# Fitting a helix to a histidine phosphatase family protein

How can a binder cover an oily patch without offending the charges around it? That is the problem posed by this site on a histidine phosphatase family protein from a Saprospiraceae bacterium, where leucine, valine and phenylalanine lie close to acidic and basic side chains. The structures and the effects on binding described here all come from computation, not measurement.

Target sequence: MREIYLIRHAKSSWEFTSIPDIDRPLNQRGLRDAKVMAKYLNKNGVKLDALVVSPAKRALMTASFFVDILAPEKFITDKKLYLADTDSIYNVLFGLDENWHSVGMIGHNPGFTMFANDFADKLIDNVPTTGIVHLSSSAASWAEVDTSNTKLMHFWTPKKILR

Starting minibinder, 82 residues: NMEELVEEKKKEMKELEKLAEELGTPEAKIKYIVFLLKFRLALKKFESADEKAKKKLIKEMEKLVKELLKEIEKMKKEKEKQ

The binder's second helix lies across the site, from the target's Asp23 and Lys57, past Leu60, Val67 and Phe75, to Asp68 and Glu73. Every substitution is in the binder. Each design is made from, and compared with, the baseline, meaning the best design so far.

## The contact helix and its scaffold

Problem. Design 1 is Ile33Leu/Leu41Val/Asp50Asn. Ile33 touches the target's Lys57 and Leu60, Leu41 meets its Val67, Ala71 and Pro72, and Asp50 has no lasting partner. What do these conservative changes do?

Solution. They are predicted to be about neutral, and the baseline stays. Leu33 keeps only the target's Leu60 and Val41 only its Val67, while the binder's Lys44 now rests against the target's Asp68. Both positions remain hydrophobic, which may be enough.

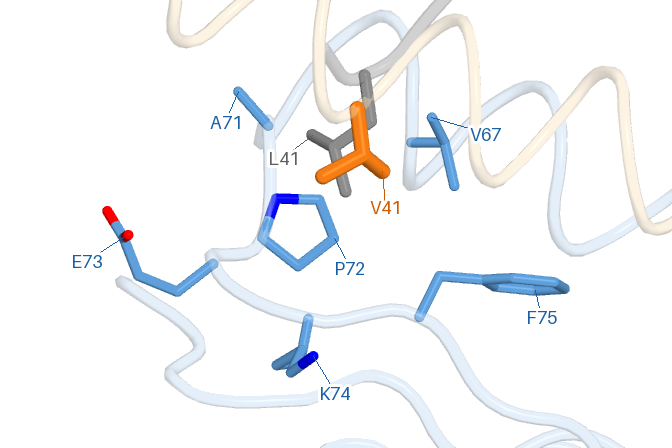
Leu41Val near the target's Val67, Ala71 and Pro72, with the old side chain gray, the new one orange and target residues blue. Dashes in these pictures mark polar contacts in a single prediction; only those that persist from model to model count as bonds in the text.

Problem. Design 2, Met2Leu/Lys29Gly/Ile33Leu, pairs the same change beside the target's Lys57 and Leu60 with two at positions lacking steady target contact. How does it compare?

Solution. The modelled interface improves, and all three substitutions enter the baseline. Leu33 again touches only Leu60. The binder's Leu41 gains the target's Lys74, and Lys44 leans on Asp68. Neither Leu2 nor Gly29 makes a steady contact, so they may act by adjusting how the helix sits, though no single substitution can be credited.

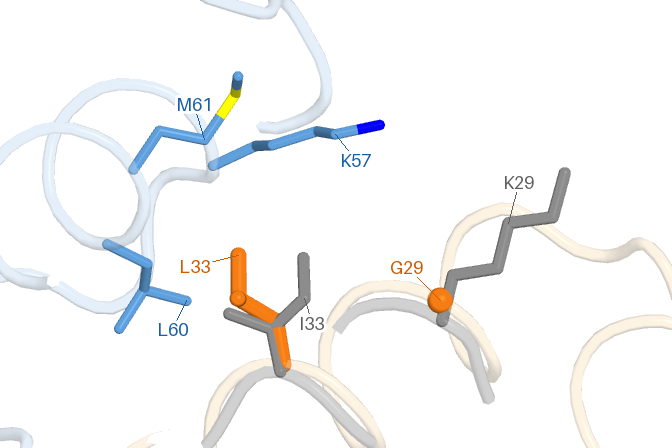
Ile33Leu and Lys29Gly with the target's Lys57, Leu60 and Met61.

## The central patch and its margins

Problem. Design 3 is Leu37Lys/Leu41Ile/Lys45His. Leu37 lies against the target's Ser64 and Phe75, Leu41 sits by its Val67, and Lys45 hydrogen-bonds to the backbone of its Glu73. What happens?

Solution. Predicted binding is much weaker, and no reliable placement of the binder emerges. A likely cause is Lys37, which would bring a charge into a sheltered spot beside an aromatic ring.

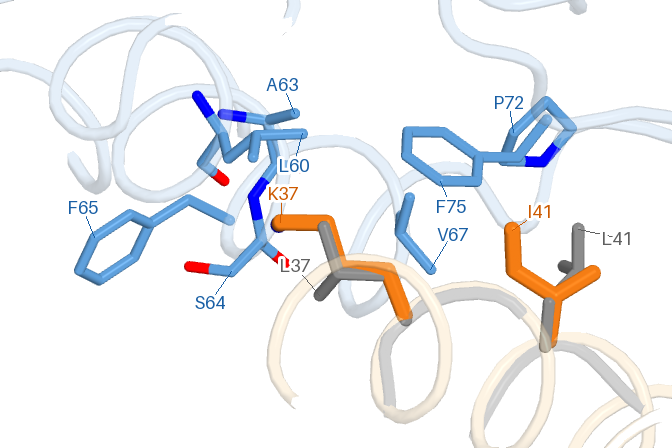
Leu37Lys and Leu41Ile, overlaid on the baseline pose, near the target's Ser64, Val67 and Phe75.

Problem. Design 4 is Leu33Met/Val34Leu/Lys45Ala. Leu33 and Val34 share the target's Leu60, Val34 also touches its Thr77, and Lys45 bonds to its Glu73 backbone. What is the effect?

Solution. Computed binding goes down sharply, leaving the binding geometry uncertain. Longer side chains at 33 and 34 might crowd Leu60, but their effect cannot be separated here from the removal of Lys45.

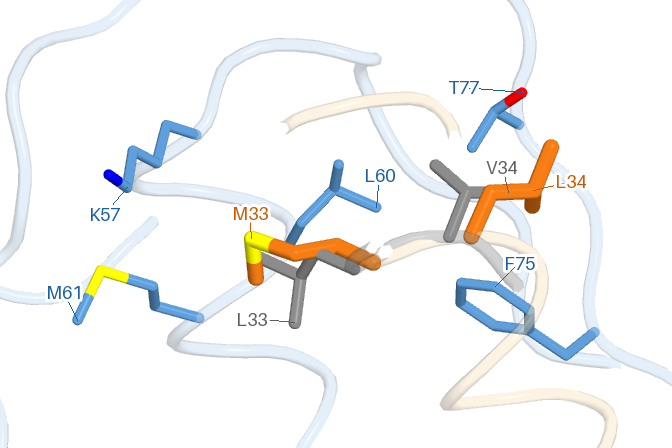
Leu33Met and Val34Leu with the target's Leu60, Phe75 and Thr77.

Problem. In design 5, Pro26Ala/Lys38Gln/Leu41Glu, the replaced residues touch the target's Asp23, Phe75 and the Val67 patch, respectively. How does the interface respond?

Solution. The modelled interface deteriorates badly, with no dependable docking. Glu41 would set a carboxylate against nonpolar groups, probably giving up water without gaining a partner. The other two substitutions may add to the cost.

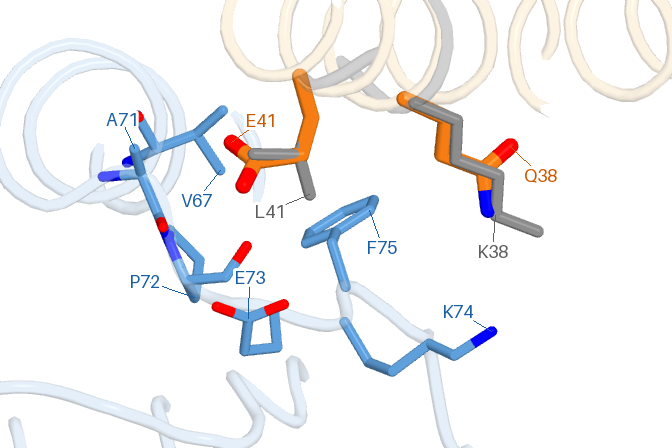
Leu41Glu and Lys38Gln, overlaid on the baseline pose, beside the target's Val67, Pro72 and Phe75.

Problem. Design 6 is Pro26His/Arg40His/Lys44Trp. Pro26 touches the target's Asp23. Arg40 forms a salt bridge with its Asp68, while Lys44 bonds to that residue's backbone and touches Ala71. What do aromatic rings do here?

Solution. The set is predicted to impair binding severely, and the binder finds no convincing position. Histidine is shorter than arginine and mostly uncharged, and tryptophan lacks lysine's flexible amine, so Asp68 probably loses both partners.

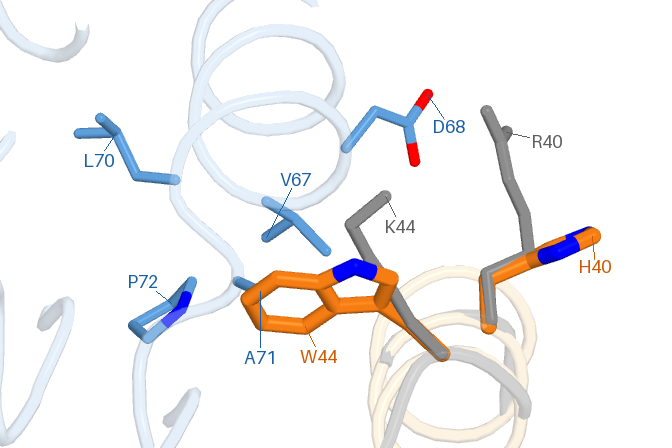
Lys44Trp and Arg40His, overlaid on the baseline pose, around the target's Asp68 and Ala71.

Problem. Design 7 is Ile30Lys/Leu33Glu/Lys38Phe. In the baseline, Ile30 touches the target's Asp23 and Lys57, Leu33 its Leu60, and Lys38 its Phe75. How does this redistribution of charge fare?

Solution. It is predicted to be highly deleterious, and the model cannot settle on a complex. Charge pairs with Asp23 and Lys57 look possible on paper, but Glu33 would also face Leu60, and the lost nonpolar packing may outweigh any attraction.

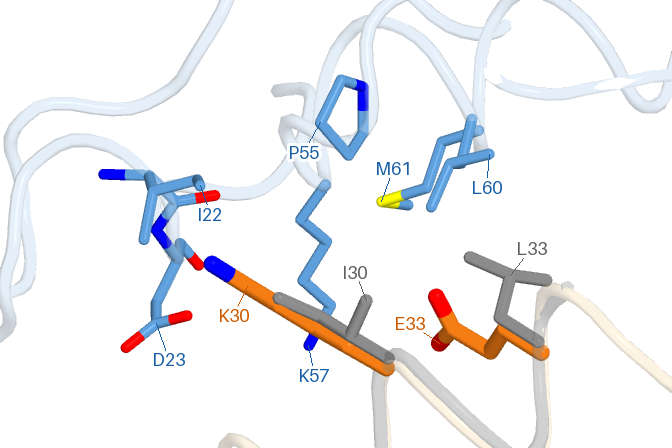
Ile30Lys and Leu33Glu, overlaid on the baseline pose, near the target's Asp23, Lys57 and Leu60.

Problem. Design 8, Ile30Trp/Leu41Arg/Lys44Leu, alters the residues facing the target's Asp23 and Lys57, its Val67 patch, and its Asp68. Does predicted binding rise or fall?

Solution. It falls steeply, and no trustworthy arrangement remains. The chemistry appears reversed: Arg41 brings charge to a nonpolar patch, while Leu44 cannot donate a side-chain hydrogen bond. Trp30 may also be too bulky.

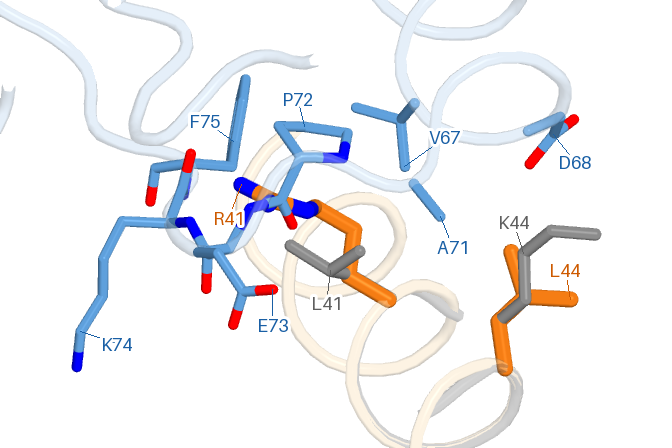
Leu41Arg and Lys44Leu, overlaid on the baseline pose, by the target's Val67, Asp68 and Ala71.

Problem. Design 9 is Ile30Leu/Leu37Thr/Leu41Gly. Ile30 meets the target's Asp23 and Lys57, and the two leucines cover its Ser64, Val67 and Phe75. What follows?

Solution. Computed binding drops a long way, with the binder's position unresolved. Threonine and glycine probably leave the central patch poorly covered, and both favor a helix less than leucine does.

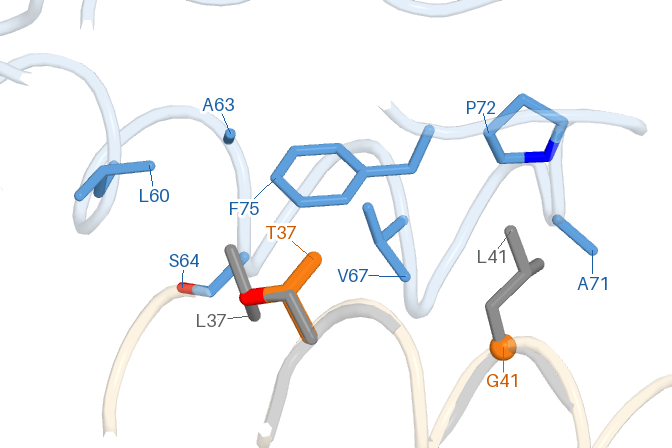
Leu37Thr and Leu41Gly, overlaid on the baseline pose, facing the target's Ser64, Val67 and Phe75.

Problem. Design 10 is Leu33Phe/Lys38Arg/Leu41Arg, at positions touching the target's Leu60, Phe75 and Val67, respectively. How do larger side chains fare?

Solution. Predicted binding is far weaker, again without a credible complex. Arg41 is a suspect, since every design with a charge there has fared this way, although always alongside other substitutions.

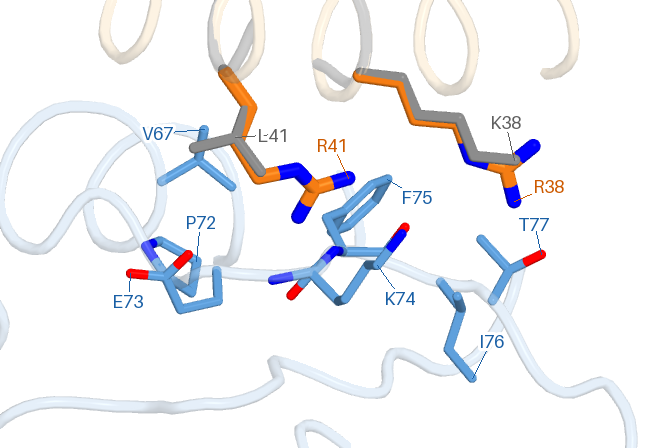
Leu41Arg and Lys38Arg, overlaid on the baseline pose, near the target's Val67, Glu73 and Phe75.

Problem. Design 11 is Leu33Asp/Leu37Glu/Lys38Thr. Leu33 rests on the target's Leu60, Leu37 on its Ser64 and Phe75, and Lys38 on Phe75 too. What does this set do?

Solution. The modelled interface deteriorates drastically and has no well-defined geometry. Burying two acids is likely to be costly, especially near the target's own Asp68. Together with design 3, this suggests that position 37 suits neither sign of charge.

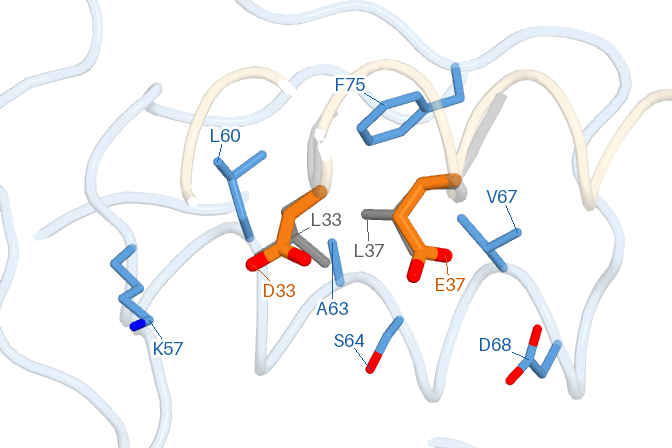
Leu37Glu and Leu33Asp, overlaid on the baseline pose, with the target's Leu60, Asp68 and Phe75.

## Along the helix, from the target's Asp23 to its Glu73

Problem. Design 12 is Pro26Glu/Lys38Arg/Arg40Lys. Pro26 touches the target's Asp23, Lys38 lies along its Phe75, and Arg40 pairs with its Asp68. What is the result?

Solution. The substitutions are predicted to impair binding greatly. Yet each new residue keeps its predecessor's partner, and the salt bridge survives, so the contacts do not explain the loss. Proline's rigidity near the start of the helix may matter, as may arginine's broader hydrogen-bonding group at 40.

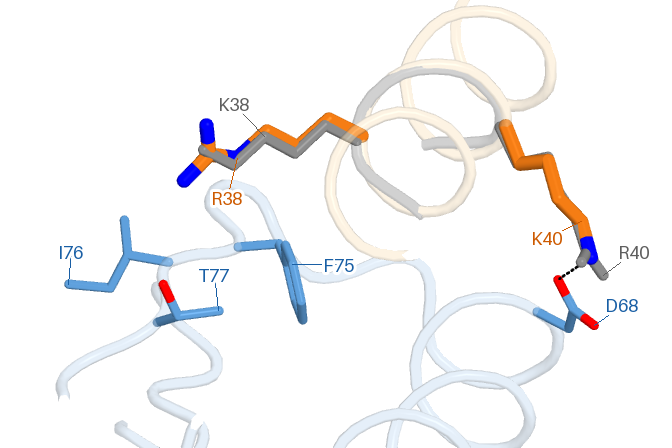
Lys38Arg and Arg40Lys with the target's Asp68 and Phe75.

Problem. Design 13 is Leu33Phe/Leu37Ile/Lys45Arg. Leu33 touches the target's Leu60, Leu37 its Ser64 and Phe75, and Lys45 its Glu73 backbone. Each position keeps its polarity; what changes?

Solution. Computed binding goes down, though less than in design 12. Phe33 adds the target's Met61 and Ser64, Ile37 adds Val67, and Arg45 bonds to the Pro72 backbone while touching Glu73. However, the binder's Ile30 loses Lys57, and its Leu41 loses Pro72 and Lys74. The new shapes may shift the helix, trading local gains for losses elsewhere.

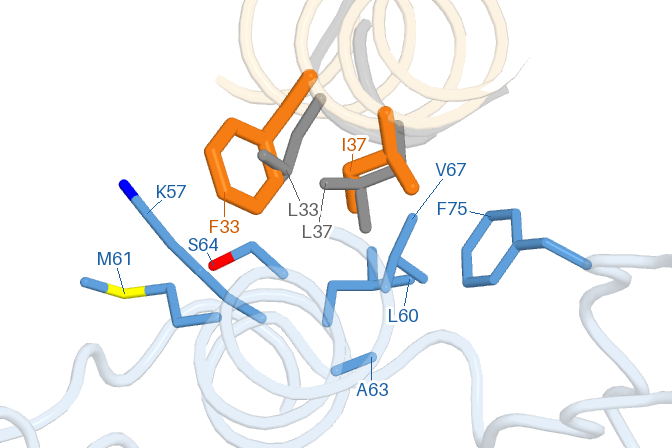
Leu37Ile and Leu33Phe near the target's Leu60, Met61, Ser64 and Val67.

Problem. Design 14 is Leu5Gln/Leu41Val/Ser48Arg. Leu41 touches the target's Val67, Ala71, Pro72 and Lys74, whereas Leu5 and Ser48 have no steady partner. How does it compare?

Solution. Predicted binding is stronger, and this becomes the baseline. Val41 retains only Val67, Gln5 has no lasting contact, and Arg48 forms a salt bridge with the target's Glu73. Since Leu41Val also appears in the neutral design 1, the bridge is the likeliest source of the gain, though it is not tested alone.

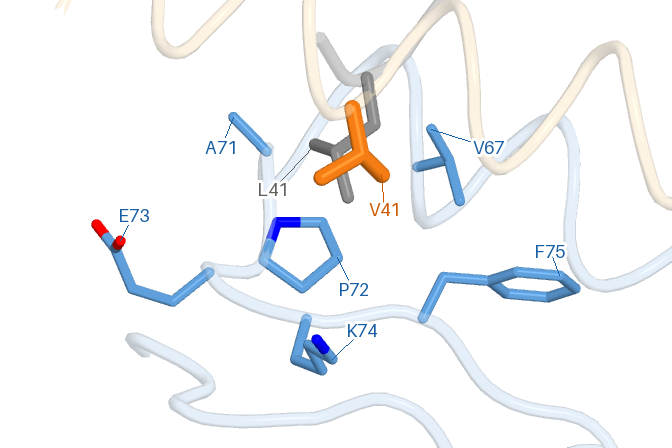
Leu41Val with the target's Val67, Ala71, Pro72 and Lys74.

Problem. Design 15 is Glu12Asp/Leu43Val/Lys45Ala. Of the replaced residues, only Lys45 steadily engages the target, through the Glu73 backbone. What does shortening all three do?

Solution. It is predicted to be beneficial, and all three substitutions are carried forward. None of the new residues holds a steady target contact, so the contacts leave the gain unexplained. With the binder's Arg48 present, the Lys45 hydrogen bond appears dispensable. That shifts suspicion in design 4 toward positions 33 and 34, although the background differs.

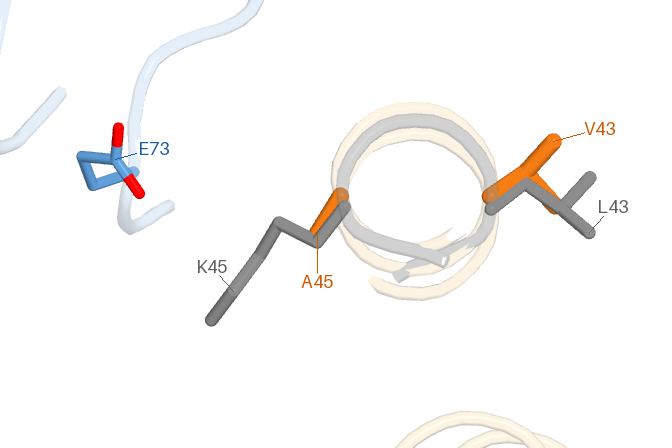
Lys45Ala and Leu43Val with the target's Glu73.

Problem. Design 16 is Pro26Lys/Val34Gly/Lys38Gln. Pro26 touches the target's Asp23, Val34 its Leu60 and Thr77, and Lys38 its Phe75. What happens?

Solution. The modelled interface deteriorates markedly. Lys26 touches the target's Ile19 and Asp23, and Gln38 keeps Phe75, but Gly34 only grazes Leu60 and Phe75. The binder's Val41 picks up Pro72, Lys74 and Phe75, while its Lys44 loses the hydrogen bond to Asp68. Glycine may leave a hollow that lets the helix slip, and losing the proline may contribute.

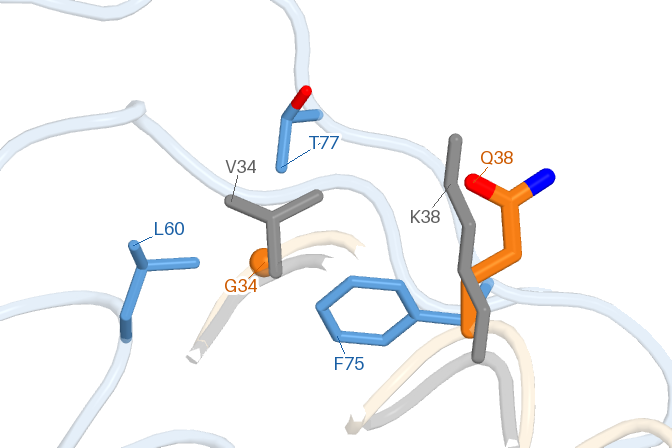
Val34Gly and Lys38Gln near the target's Leu60, Phe75 and Thr77.

## The whole interface

Design 15 is the best overall, with a confidently modelled interface and much stronger predicted binding than the start. It carries Met2Leu/Leu5Gln/Glu12Asp/Lys29Gly/Ile33Leu/Leu41Val/Leu43Val/Lys45Ala/Ser48Arg.

Its sequence: NLEEQVEEKKKDMKELEKLAEELGTPEAGIKYLVFLLKFRVAVKAFERADEKAKKKLIKEMEKLVKELLKEIEKMKKEKEKQ

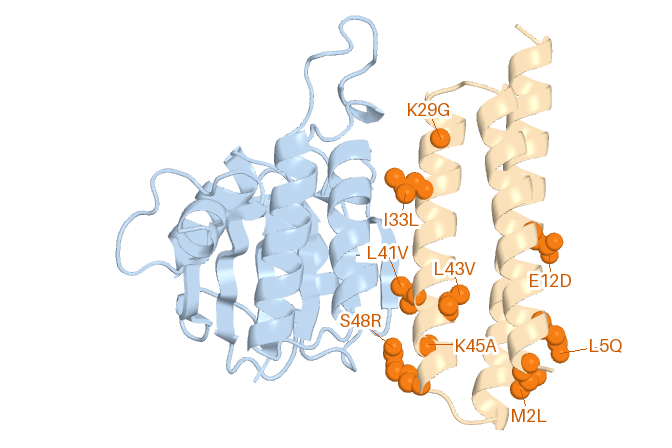
The whole final complex, with the target pale blue, the binder pale orange and side chains that differ from the start as orange spheres.

The predictions favor a stripe of modestly sized aliphatic residues on the binder: Ile30 by the target's Asp23 and Lys57, Leu33 on Leu60 and Met61, Val34 on Leu60 and Thr77, Leu37 on Leu60, Ser64 and Phe75, and valine or leucine at 41 on Val67. Beside this stripe they favor long basic side chains, with Arg40 and Lys44 engaging the target's Asp68 and Arg48 reaching its Glu73. Position 45 can then be alanine.

The binder's Pro26, by the target's Asp23, and Lys38, along its Phe75, seem worth keeping, since every design replacing either has much weaker predicted binding. As substitutions always come in groups, these preferences are inferences. The predictions argue against charge at 33, 37 or 41, extra bulk at 30, 33 or 34, glycine at 34 or 41, and stripping the target's Asp68 of its basic partners.